# Nanobody swaps against a colicin E3/pyocin S6 family cytotoxin

The target was a colicin E3/pyocin S6 family cytotoxin from Bacillota, possibly a single domain of it.

Target sequence: MRIFNVQKQESVVWKSFDSVRGTDRKSAGFGRDKRYYEWDHTHNDIEVYDNKGRHLGSMNPETGEMYKSKVEGRKIDI

Starting nanobody, numbered sequentially rather than by an antibody scheme: QVQLVESGGGLVQAGASLRLSCAASGSTVSGRLLVPGWYRQAPGKQRELVAAIVIKDDYTNYADSVKGRFTISRDRAKNMVYLQMNSLKPEDTAVYYCNFFYFENGLLLNSWGQGTQVTVSS

Computed backbone of the complex, before any changes:
Amino acid sequence: MRIFNVQKQESVVWKSFDSVRGTDRKSAGFGRDKRYYEWDHTHNDIEVYDNKGRHLGSMNPETGEMYKSKVEGRKIDI
Amino acid sequence: QVQLVESGGGLVQAGASLRLSCAASGSTVSGRLLVPGWYRQAPGKQRELVAAIVIKDDYTNYADSVKGRFTISRDRAKNMVYLQMNSLKPEDTAVYYCNFFYFENGLLLNSWGQGTQVTVSS
């Protein structure tokens, strides 16, 4: 069930991030400070990952505030 | 931490215009500004987005209640953000806050101004 009503293409937060070539993923920053972002169509929010692909939590796509804590062991391939 | 100062609020009659300004004071940027915007909060209500602009491509997003009446703009050279408010209505009465959403050292941060009161009498 969706938590937020904003559409992916209307989220100023989502649109503010840099595209990752060949993916639906976005990013910000460099090196150890780099972060990766993925849109969660189930909750209509943004999943946040660190530079090694480890999950950091979920973000409100309207405000950019973290609202949900990390899921231990959740990772993406960088 | 970015310090923001709003100006341009006041008491006006319905149908009037106001222009709000937001200036960043001190050292603005050890981080990357992503989305400057304006929010408002009326008594007893939650703070709501009014307008925001995505720096990367100048995409703008407006609350439905202000579309066609309000215009957000920025002066890139001075890190100034403006809100032109035309055809003001009593329901626009609120404290208006400037917000900078930015990335700094692996963190996404929101900096808020102190707010400027806008009061629209009928």

All structures and binding effects below were computed, so they are plausible estimates and not measurements.

## K56N and Y59F

Swapping K56N and Y59F together in CDR2 of the starting template made the modelled interface deteriorate sharply. K56 had hydrogen-bonded to the backbone of target K15 and F17, while Y59 lay against target V12 and K15. The mutant could not be placed reliably, and neither swap could be singled out.

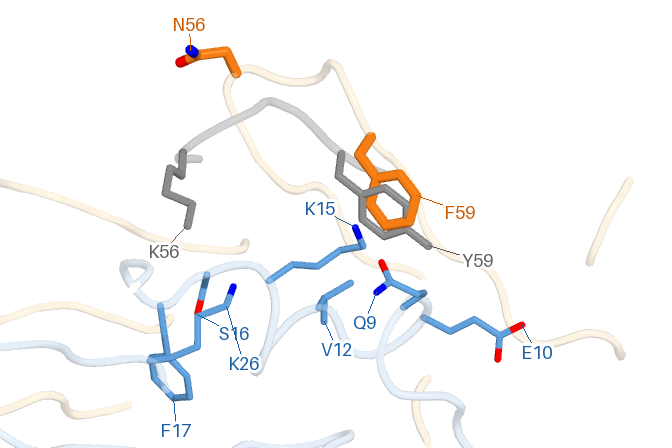
Y59F and K56N near target V12, K15 and F17, with old side chains gray, new ones orange and target residues blue. These views use one predicted model apiece and draw its polar contacts as dashes; only those that persist from model to model count as bonds in the text.

## A52N and F103M

The pair A52N (CDR2) and F103M (CDR3) was strongly disfavored by the calculation. A52 had touched target V12, and F103 had covered target A28, G29 and R35. No dependable binding mode emerged. A larger polar group beside V12, the loss of the ring, or both may have been responsible.

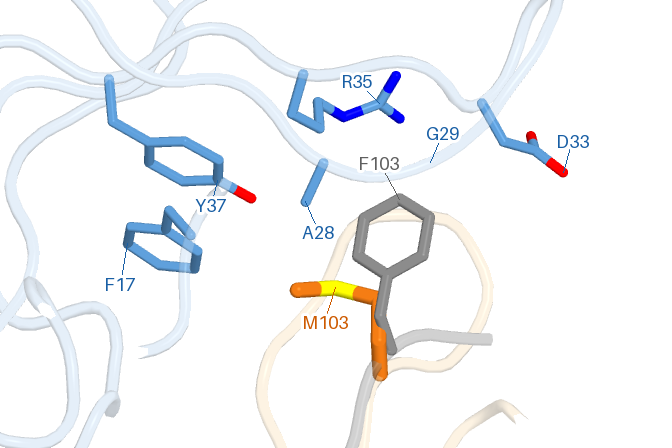
F103M near target A28, G29 and R35.

## G106P

With G106P in CDR3, predicted affinity fell steeply. The glycine backbone had hydrogen-bonded to target R35, whereas the mutant's placement was uncertain. Proline restricts backbone angles and lacks an amide hydrogen, so it may have been incompatible with this loop's shape.

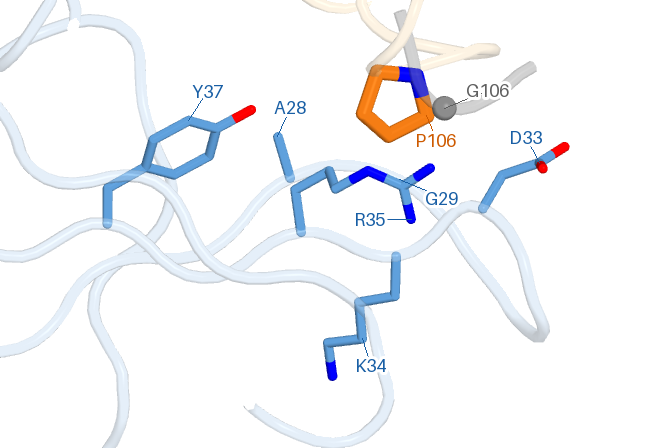
G106P near target G29, D33 and R35.

## V35N and N61F

Computed binding went far down with V35N (CDR1) and N61F (CDR2). Both original residues had touched target V12, and N61 had also hydrogen-bonded to the backbone of target E10. N35 only grazed target S16, while F61 lay against E10 and V12 without the hydrogen bond. The salt bridge to target D18 also passed from binder R32 to K56. Either swap could have spoiled the fit around V12.

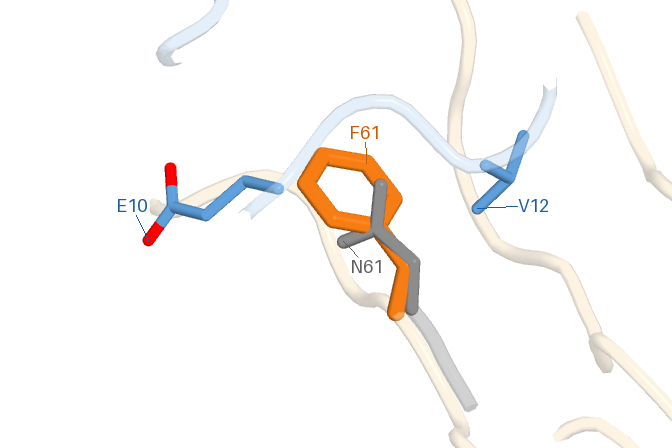
N61F beside target E10 and V12.

## Y59G

Y59G in CDR2 was predicted to be highly damaging. Tyrosine had rested on target V12 and K15, and glycine kept no consistent contact. Removing the entire side chain may have cost both contact area and loop rigidity.

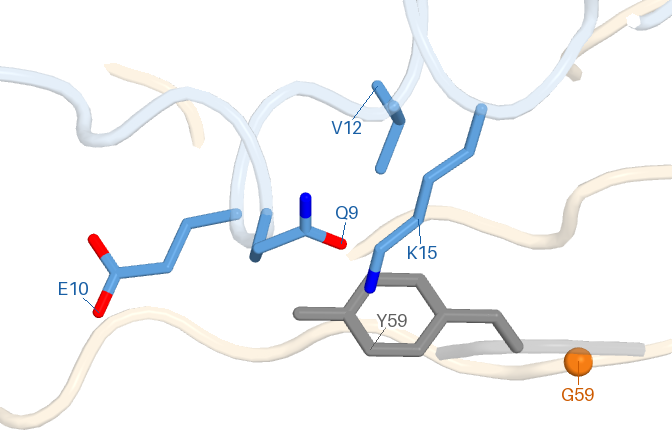
Y59G near target V12 and K15.

## K56N

On its own, K56N lowered predicted affinity greatly. Although this CDR2 swap removed a positive charge from the vicinity of target K26, the mutant had no trustworthy placement. Asparagine was probably too short to reproduce lysine's hydrogen bonds to the backbone of target K15 and F17.

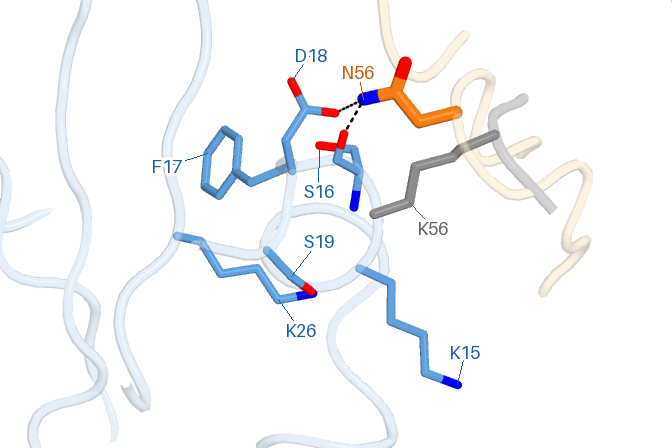
K56N near target K15, F17 and K26.

## R32M and A52S

The calculation heavily disfavored R32M (CDR1) combined with A52S (CDR2). Methionine could not replace arginine's salt bridge to target D18, and serine added a hydroxyl where alanine had met the nonpolar target V12. The complex was too uncertain to show which mattered.

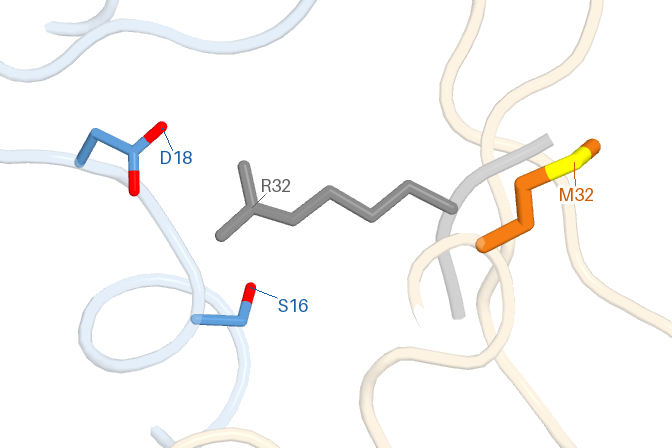
R32M near target S16 and D18.

## L34V and G106S

L34V (CDR1) with G106S (CDR3) caused a large deterioration of the modelled interface. L34 had reached target F17, but the shorter valine only brushed target S16. S106 skimmed target G29, F30 and D33, without glycine's backbone hydrogen bond to target R35. Contacts shifted elsewhere too, suggesting a repositioned binder, and the two effects could not be separated.

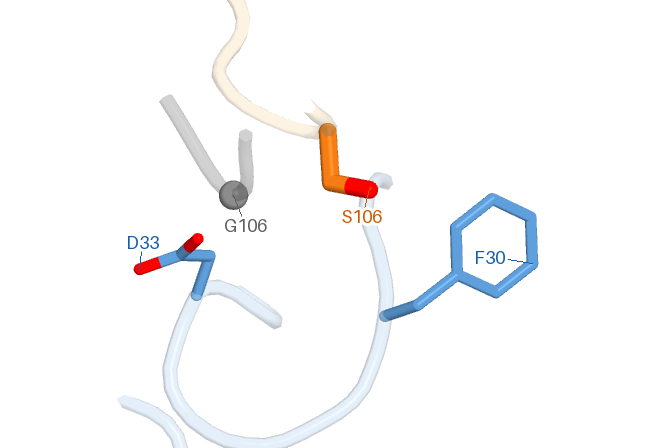
G106S near target F30 and D33, with the old binder superimposed on the new pose.

## N105G

N105G in CDR3 sent computed binding down sharply. Asparagine and glycine both made only marginal contact with target D33, so local contacts did not explain the result. Binder F101 lost target G64 and binder L108 lost target Y37, perhaps because a more flexible loop settled differently.

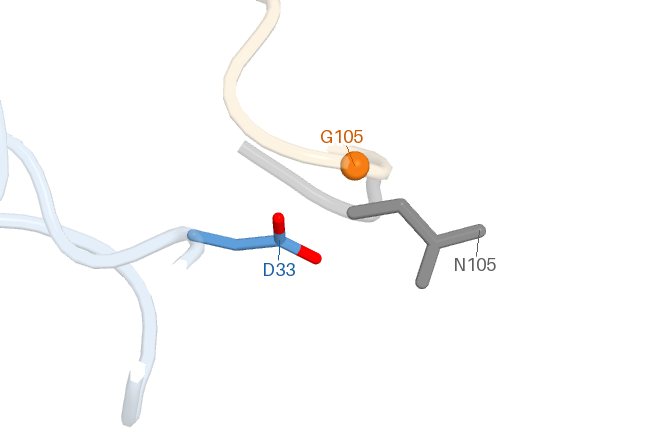
N105G beside target D33.

## Y59F

Y59F alone was predicted to be severely damaging. The CDR2 ring still met target V12 and K15 and now reached target E10, so its own contacts offered little explanation. Elsewhere, binder N61 left V12, and K56 replaced R32 in the salt bridge to target D18.

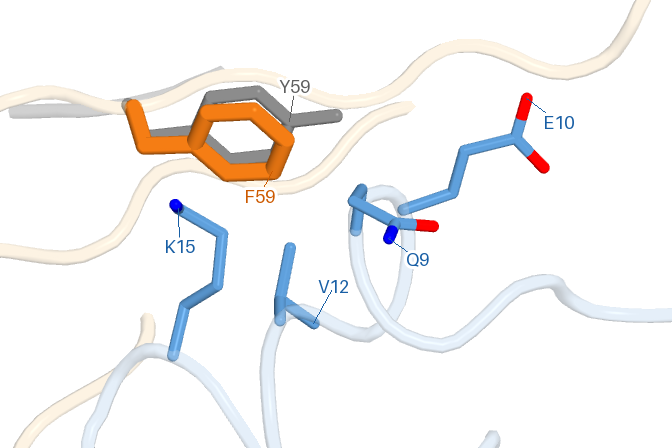
Y59F beside target E10, V12 and K15.

## L108F

Predicted affinity dropped a long way with L108F in CDR3. Leucine had nestled among target F17, Y37 and M59. Phenylalanine kept F17 but traded the other two for target A28, and binder R32 lost its salt bridge. The rigid ring apparently fitted this hydrophobic patch less well.

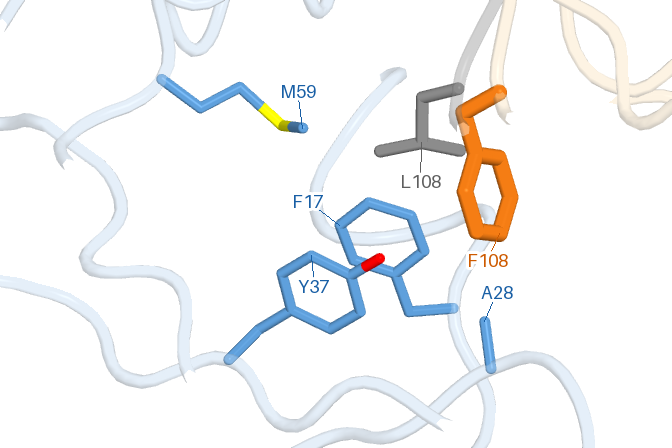
L108F among target F17, A28, Y37 and M59.

## F101L and F103L

With F101L and F103L, both in CDR3, the modelled interface improved. F101 had lain against target V13 and G64, whereas L101 lightly touched target V13 and T63. L103 contacted target A28 but gave up target G29 and R35. These sparser contacts did not explain the gain, although smaller hydrophobic side chains may have let the loop sit more comfortably. Neither swap could be credited alone, and the double mutant became the template.

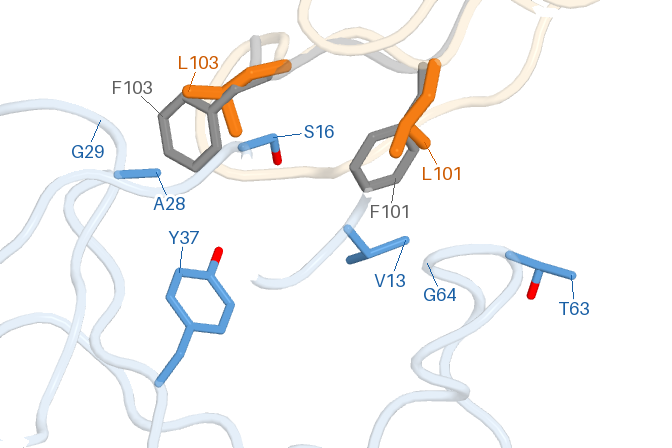
F103L and F101L near target V13, A28, G29, T63 and G64.

## Y59I and N105E

Y59I (CDR2) with N105E (CDR3) was predicted to be tolerated, scarcely differing from the new template. Isoleucine lost tyrosine's contacts with target V12 and K15, while glutamate, like asparagine, only grazed target D33. Binder K56 lost its hydrogen bonds to the target backbone, but binder N61 gained contact with V12 and a hydrogen bond to K15, which may have compensated. Tyrosine was thus replaceable in this setting, though the template stayed unchanged.

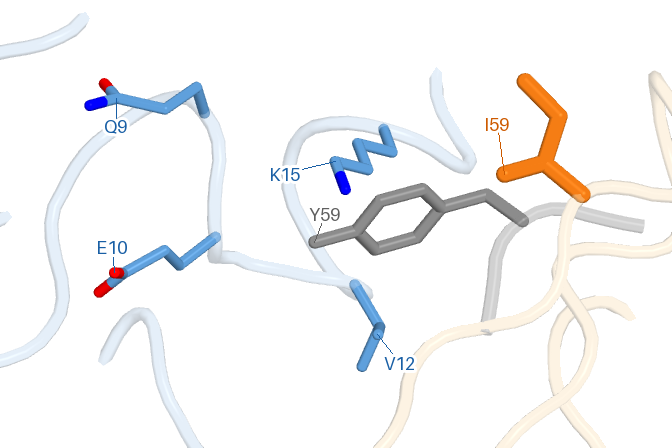
Y59I near target V12 and K15.

## N110T

Predicted affinity rose with N110T in CDR3. Asparagine had hydrogen-bonded to the backbone of target T63, whereas threonine sat against target G64. Binder framework residue Y39 also gained contact with target E62 and T63. The shorter, branched side chain may have let this loop of the target approach more closely. The swap joined F101L and F103L in the template.

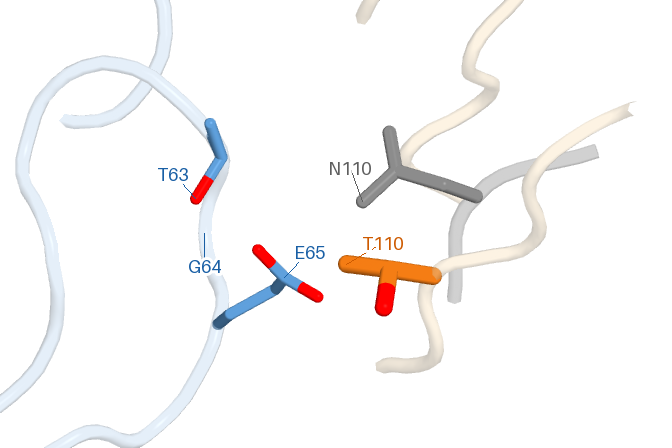
N110T beside target T63, G64 and E65.

## L108V

L108V in CDR3 was disfavored by the calculation. Leucine in this template touched target F17, and valine added target M59 and G64. However, binder Y39 lost its contacts with target E62 and T63, including a hydrogen bond to the E62 backbone. The shorter side chain may have shifted the binder at the expense of that framework contact.

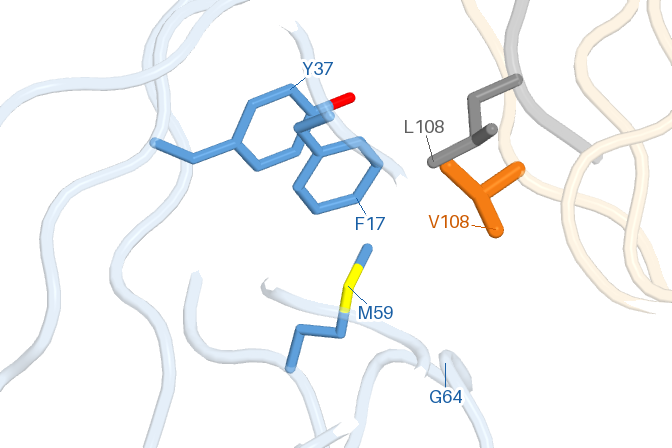
L108V among target F17, M59 and G64.

## Y59F and G106P

Combining Y59F (CDR2) and G106P (CDR3) brought computed binding far below that of the template. F59 retained contact with target V12 and K15. Proline lost the backbone hydrogen bond that G106 now made with target F30, and only skirted target R35, M59 and M66. Binder T110 also left target G64. Each swap had already been strongly disfavored alone in the starting design.

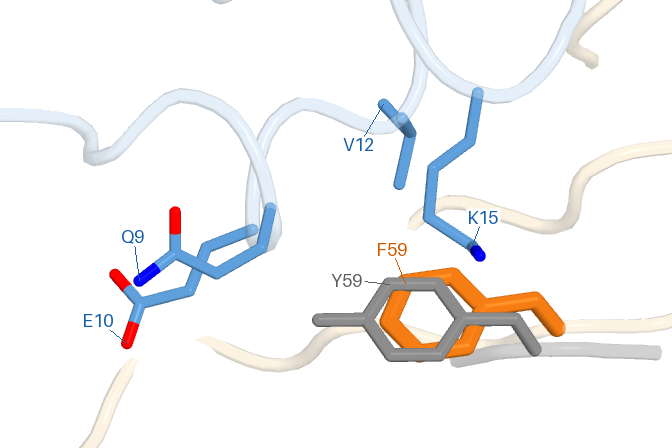
Y59F beside target V12 and K15.

## V54M

The modelled interface deteriorated badly with V54M in CDR2. Valine had fitted against target V12, K15 and S16, while the mutant gave no credible complex. Methionine was probably too long for this snug site on the target helix.

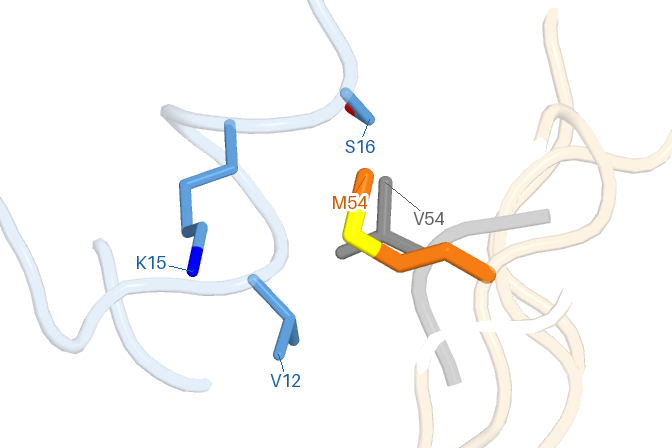
V54M near target V12, K15 and S16.

## Final design

The best design carried F101L, F103L and N110T. It was strongly favored over the start by the calculation, and its interface was predicted with confidence.

Final sequence: QVQLVESGGGLVQAGASLRLSCAASGSTVSGRLLVPGWYRQAPGKQRELVAAIVIKDDYTNYADSVKGRFTISRDRAKNMVYLQMNSLKPEDTAVYYCNFLYLENGLLLTSWGQGTQVTVSS

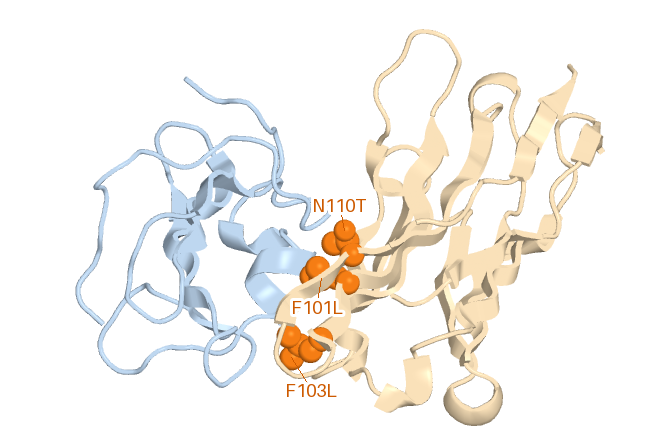
The final complex, with the target pale blue, the binder pale orange and the side chains that differ from the start as orange spheres.

## What the predictions favored

On the target helix, the predictions favored compact nonpolar side chains around V12, supplied by binder V35, A52 and V54, although only position 54 was changed alone. Binder K56 and N61 added hydrogen bonds to the target backbone, and lysine was preferred to asparagine at 56. Tyrosine at binder position 59 beat phenylalanine and glycine, while isoleucine was tolerated alongside N105E.

In CDR3, the calculation preferred medium-sized aliphatic residues: the L101 and L103 pair against target V13 and G29, and L108 against target F17. Binder G106 allowed backbone pairing with target F30. Small, branched T110 suited target G64, and framework Y39 and W112 contacted the surrounding target loop from E62 to E65.

The binder swaps to avoid, according to these predictions, were methionine at 54, asparagine at 56, phenylalanine or glycine at 59, glycine at 105, proline at 106, and phenylalanine or valine at 108. Polar residues at 35 and 52 were also suspect, though they appeared only in double mutants.